# Reshaping a minibinder for a Sphingobacterium PepSY-like protein

The target is a putative beta-lactamase-inhibitor-like PepSY-like domain-containing protein from Sphingobacterium.

Target sequence: MRRRHISFFGFLILVLSAAGASGQDKNSSVAKLPQKAKDFLNAHYARIDVASVSEDVQSWFESNVYRVILRDGKRIAFDESGNWKEVDGKRAALPFNLIPADVRAYVARSFPRTEVVRMKRNKHRYHVAISNGLQLEFNNKGEFIKIKQQ

Starting binder: EEGEGITEAELEEYKRQAEGMGPEQGRQHLLAGFMARTMQRSSLSPEKQKQLLNAAQEWIEENPDASPDDVREKYNELFREFAAEQRRERAAQ

Nothing here was measured in a lab: the structures and all effects on binding are computed predictions.

1. What does Q49Y+L53F do to the starting design, our first reference? Both sites lie in the binder's third helix, where Gln49 has no lasting contact with the target and Leu53 rests against the target's Ile147. Predicted binding is far weaker, and the mutant cannot be placed reliably. An aromatic ring may crowd Ile147, though either replacement could be responsible.

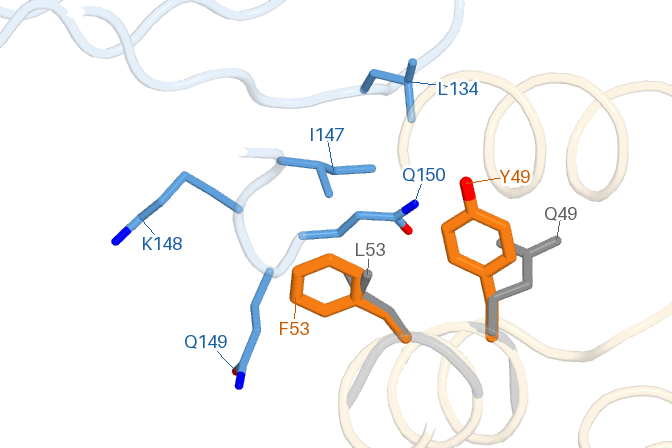
Q49Y+L53F overlaid on the reference pose near the target's Ile147 and Gln149, with old side chains gray, new ones orange and target residues blue. The close-ups each come from a single predicted structure, whose polar contacts are dashed; the discussion ignores those that don't recur across predictions.

2. How does A36N+E73A compare? Ala36, in the binder's second helix, touches the target's Phe111 and Leu134, while Glu73 in helix 4 has no regular partner there. Predicted affinity is about the same, so the reference stays. Asn36 keeps Phe111 and trades Leu134 for a hydrogen bond to the target's Asn132, perhaps an even exchange. Ala73 makes no contact, and the binder's Gln57 picks up the target's Gln149.

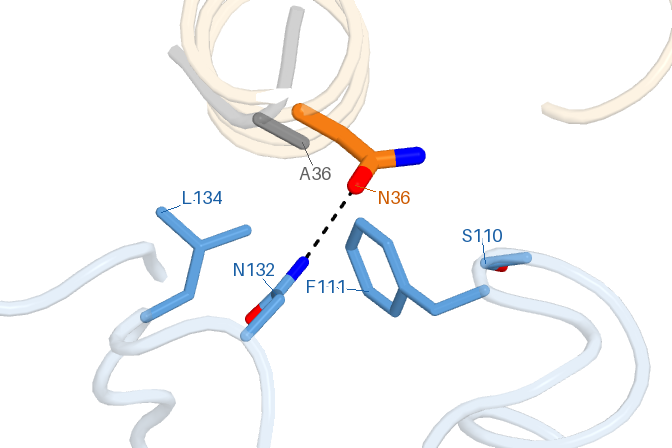
A36N beside the target's Phe111, Asn132 and Leu134.

3. What about L31Y+M39V, both in helix 2? The binder's Leu31 leans on the target's Ile147, and Met39 reaches its Gly133 and Leu134. This mutant is a much poorer predicted binder, with no dependable docked structure. Tyrosine may be too bulky, valine too short, or both.

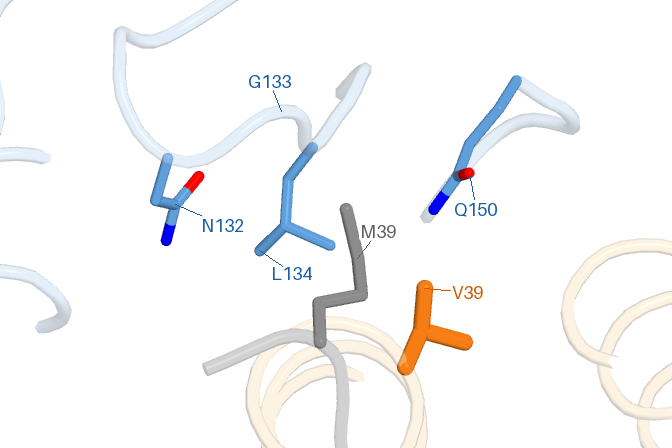
M39V overlaid on the reference pose by the target's Gly133 and Leu134.

4. How does M21V fare? Met21 sits in the loop between the binder's first two helices and lies against the target's Tyr106. The modelled interaction gets weaker, and the binding position becomes uncertain. Valine is shorter and branches right beside the backbone, which may suit this loop poorly.

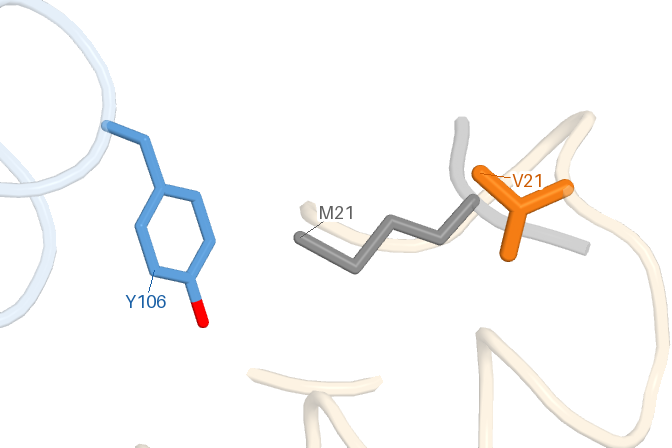
M21V near the target's Tyr106.

5. And M21L, which replaces the same methionine beside the target's Tyr106? The mutant ranks higher and becomes the reference. Leu21 leaves Tyr106 and only grazes the target's Phe144, while the binder's Gln25 loses its hydrogen bond to the Phe144 backbone. These contacts do not explain the gain, although leucine, branching farther out than valine, may fit the loop better.

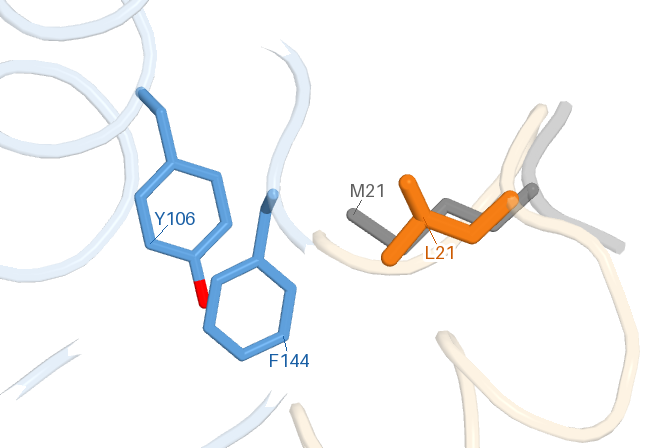
M21L with the target's Tyr106 and Phe144.

6. What happens with H29L? His29, in the binder's helix 2, hydrogen-bonds to the target's Tyr106 and nestles against both that ring and Phe144. Predicted affinity is far lower, and no trustworthy complex emerges. Leucine offers neither a flat ring nor a hydrogen-bonding group, so hydrophobicity alone seems insufficient here.

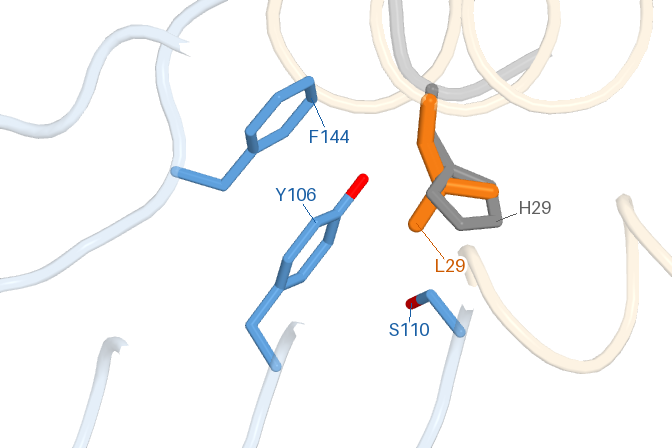
H29L overlaid on the reference pose by the target's Tyr106 and Phe144.

7. Where does A32E+E58R land? The binder's Ala32, in helix 2, sits against the target's Ile147, whereas Glu58 in helix 3 has no consistent contact. It ranks much lower, without a settled binding position. Forcing a larger, charged side chain against a hydrophobic surface is the likelier cause, but Arg58 may contribute.

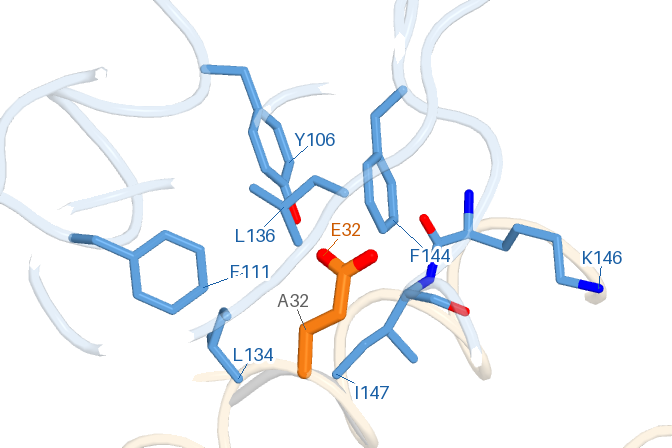
A32E overlaid on the reference pose among the target's Phe111, Leu134 and Ile147.

8. What comes of Q17P+Q25E? Gln17, in the binder's first helix, hydrogen-bonds through its backbone to the target's Arg109, and Gln25 in helix 2 just brushes the target's Phe144 and Ile145. The modelled interaction gets much stronger, making this the reference. Pro17 keeps the hydrogen bond and also presses against Arg109, while Glu25 settles onto Ile145. Proline's rigid ring and a closer fit at 25 could both help, and their shares cannot be separated.

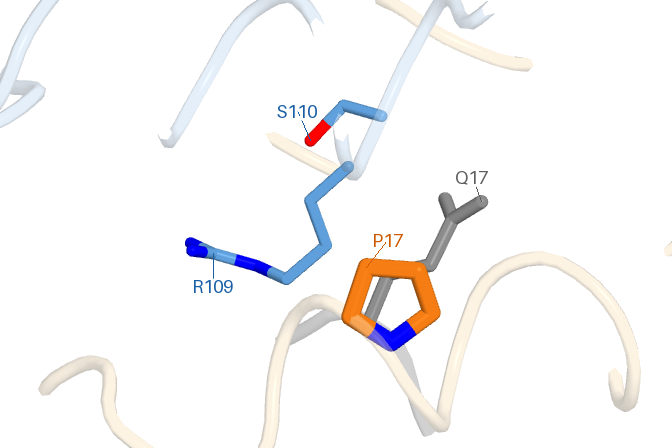
Q17P next to the target's Arg109 and Ser110.

9. What does L53Y do alone? It replaces the helix 3 leucine that touches the target's Ile147. Predicted binding is far weaker, and the mutant finds no convincing position. Together with the earlier mutant carrying Phe53, this suggests that the site has room for leucine but not for an aromatic ring.

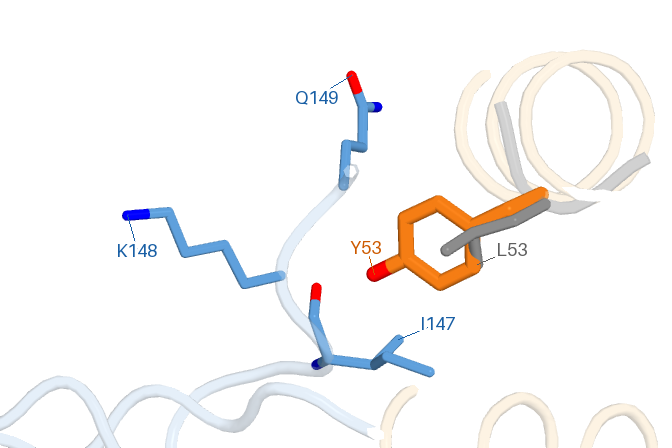
L53Y overlaid on the reference pose by the target's Ile147, Lys148 and Gln149.

10. How about L21Y+L31E? The binder's Leu21 skims the target's Phe144, and Leu31 covers part of its Ile147. The result is a far poorer predicted binder whose placement is unclear. Glu31 would put a charge against a hydrophobic side chain and Tyr21 might overfill the loop site, but neither is tested alone.

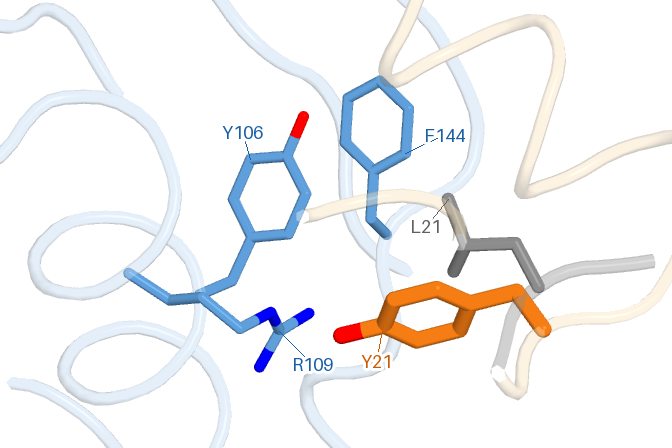
L21Y overlaid on the reference pose near the target's Tyr106, Arg109 and Phe144.

11. What is the effect of H29Q+K50R? The binder's His29 meets the target's Tyr106 and Phe144, hydrogen-bonding to the former, while Lys50 in helix 3 lies against the target's Gln150. Predicted affinity is much lower, with no reliable model of the complex. Glutamine can form hydrogen bonds but, like leucine, lacks a ring. Histidine's shape may therefore matter, though Arg50 clouds the comparison.

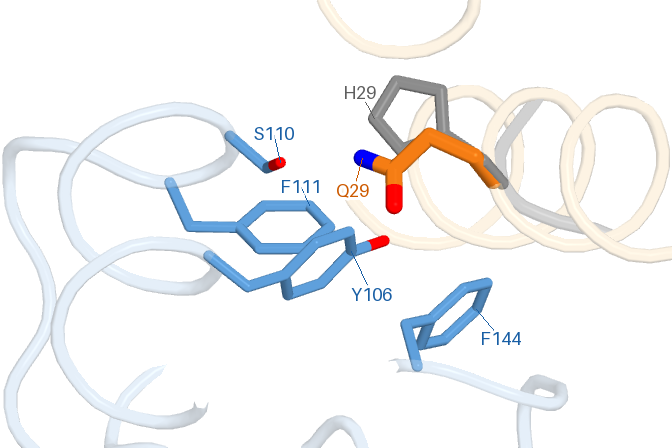
H29Q overlaid on the reference pose by the target's Tyr106, Phe111 and Phe144.

12. How does Q28R+K50P turn out? Gln28, in the binder's helix 2, touches the target's Phe144 and Lys146 and hydrogen-bonds to its Ile147 backbone, and Lys50 contacts its Gln150. The mutant ranks far lower and cannot be docked with confidence. Arginine could lose that bond and repel Lys146, while proline could disrupt helix 3.

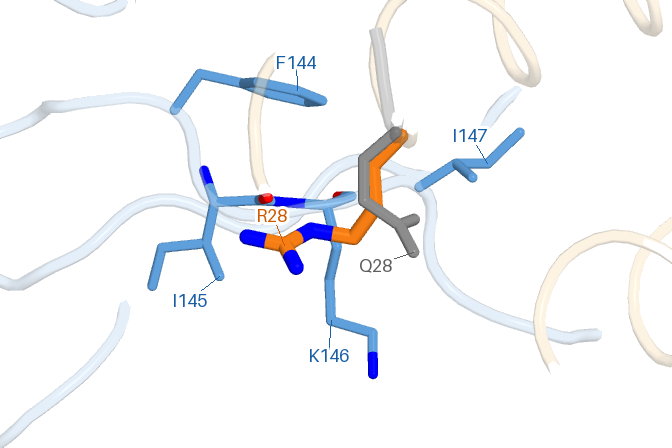
Q28R overlaid on the reference pose along the target's Phe144, Lys146 and Ile147.

13. What follows from A18G+D69E? Neither Ala18 in the binder's helix 1 nor Asp69 in helix 4 makes steady contact with the target. Predicted binding is stronger, and the mutant takes over as the reference. Gly18 and Glu69 make no lasting contact either, so any explanation is indirect, perhaps a shift in the binder's own shape or stability.

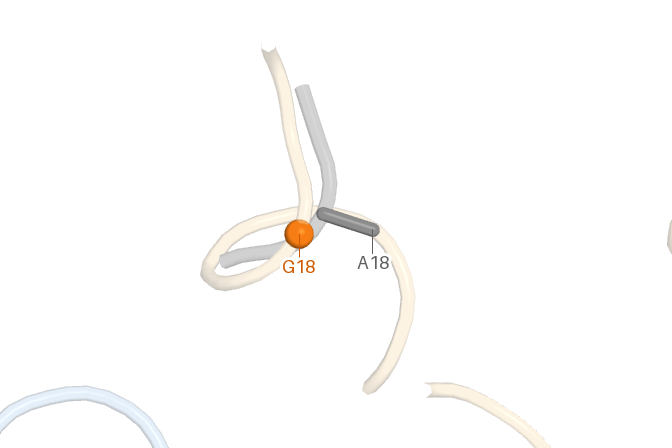
A18G, with no target residue close enough to be drawn.

14. What do the two tryptophans of P17W+Q28W bring? The binder's Pro17 now touches the target's Ser110 as well as Arg109, and Gln28 lies along Phe144 and Lys146, hydrogen-bonded to the Ile147 backbone. The modelled interaction gets far weaker. Trp17 retains Arg109 but loses Ser110, and Trp28 touches all three of glutamine's partners without the hydrogen bond. The binder's Ala32 gains Phe111 and its Gln57 bonds to the Lys148 backbone, but Met35 loses Ile147, Met39 loses Gly133, and Glu61 loses a salt bridge to Lys146. The added bulk apparently shifts the interface.

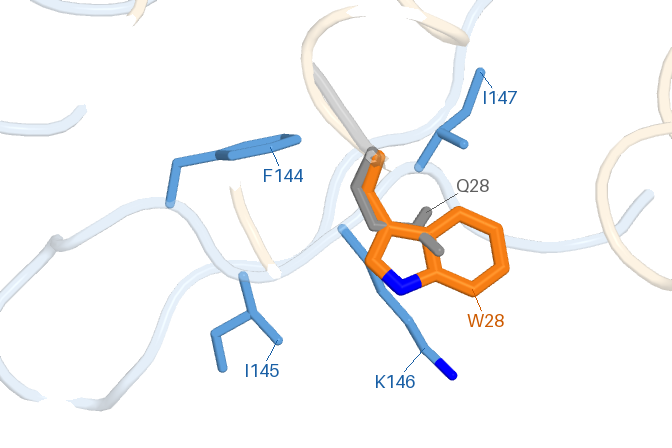
Q28W beside the target's Phe144, Lys146 and Ile147.

15. Where does E25P+A36K leave things? In the binder's helix 2, Glu25 rests on the target's Phe144 and Ile145, and Ala36 on its Phe111. Predicted affinity is far lower, and the binding arrangement is unresolved. Proline may distort the helix, or lysine may be too long and charged for a site that seems to accept alanine and asparagine.

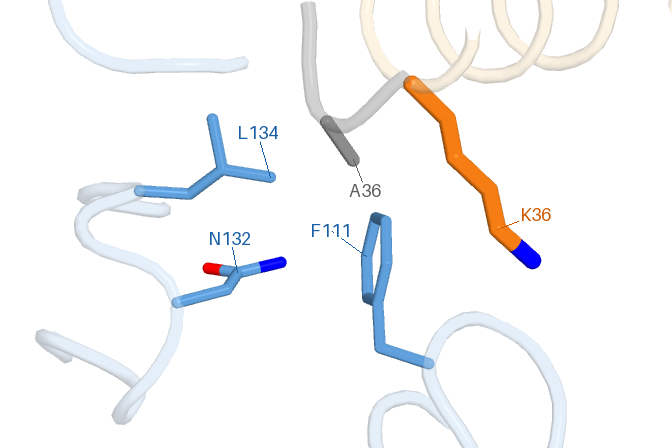
A36K overlaid on the reference pose by the target's Phe111, Asn132 and Leu134.

16. What about E25R+L31Q? The binder's Glu25 contacts the target's Phe144 and Ile145, and Leu31 its Ile147. This is a much poorer predicted binder, with no credible position on the target. Every mutant replacing Leu31 has fared badly, hinting that Ile147 needs an aliphatic neighbor. Each carries a second replacement, however, and here the charge reversal at 25 could also matter.

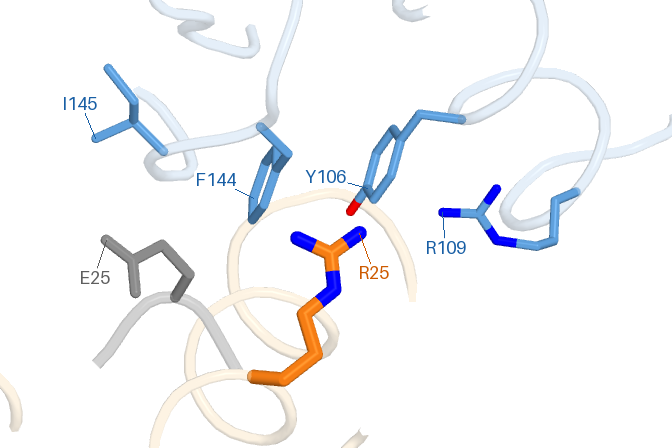
E25R overlaid on the reference pose near the target's Arg109, Phe144 and Ile145.

17. How does N54D compare? Asn54, in the binder's helix 3, by now makes only glancing contact with the target's Gln149. Predicted binding is essentially unchanged, and the reference stands. Asp54 sits more firmly against Gln149, but this polar loop contact seems to count for little.

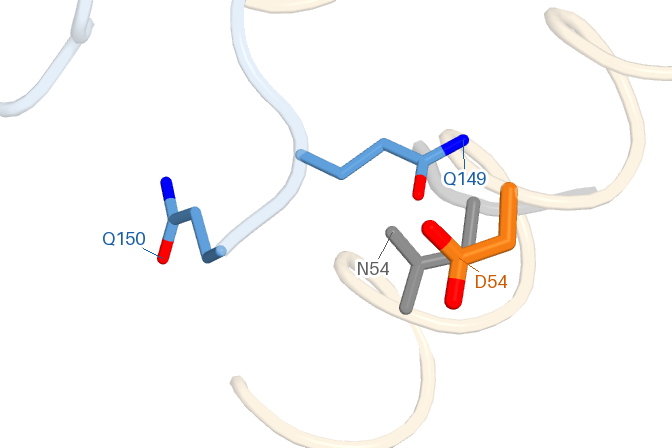
N54D with the target's Gln149 and Gln150.

18. What does K50I do? The binder's Lys50 only just reaches the target's last residue, Gln150. The mutant ranks about level with the reference and is not kept. Ile50 makes fuller contact with Gln150, but a probably flexible chain end may offer little to grip.

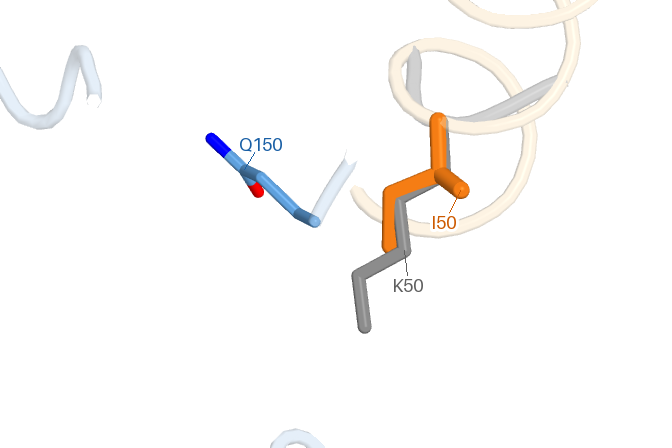
K50I beside the target's Gln150, with the old binder overlaid on the new pose.

The best design overall is mutant 13, which carries Q17P+A18G+M21L+Q25E+D69E. Its predicted binding is far stronger than that of the starting design, and its interface is modelled with confidence.

Final binder: EEGEGITEAELEEYKRPGEGLGPEEGRQHLLAGFMARTMQRSSLSPEKQKQLLNAAQEWIEENPDASPEDVREKYNELFREFAAEQRRERAAQ

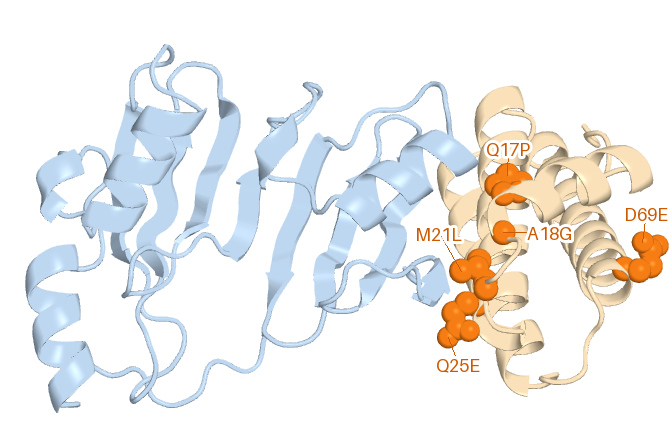
The final complex, with the target pale blue, the binder pale orange and side chains that differ from the start as orange spheres.

The predictions favor a snug hydrophobic cover for the target's Ile147, supplied by the binder's Leu31, Ala32, Met35 and Leu53. The Ile147 backbone takes hydrogen bonds from the binder's Gln28 and Gln57, and neighboring Lys146 pairs with its Glu61. The target's Tyr106 and Phe144 appear to want a ring that can hydrogen-bond, as His29 does. Binder position 36 suits a small side chain against Phe111, and Met39 covers the target's Gly133 and Leu134.

Around the binder's first loop, the predictions prefer leucine at 21 to methionine or valine. They also favor Pro17, against the target's Arg109, together with Glu25, against its Phe144 and Ile145. Gly18 and Glu69 help as a pair without a contact to explain it, while closer contacts at binder positions 50 and 54 bring no predicted gain.

The clearest things to avoid are leucine at binder position 29, tyrosine at 53 and valine at 21. Paired replacements also caution, less decisively, against bulky or polar side chains at 31 and 32, large ones at 28, and proline at 25 or 50.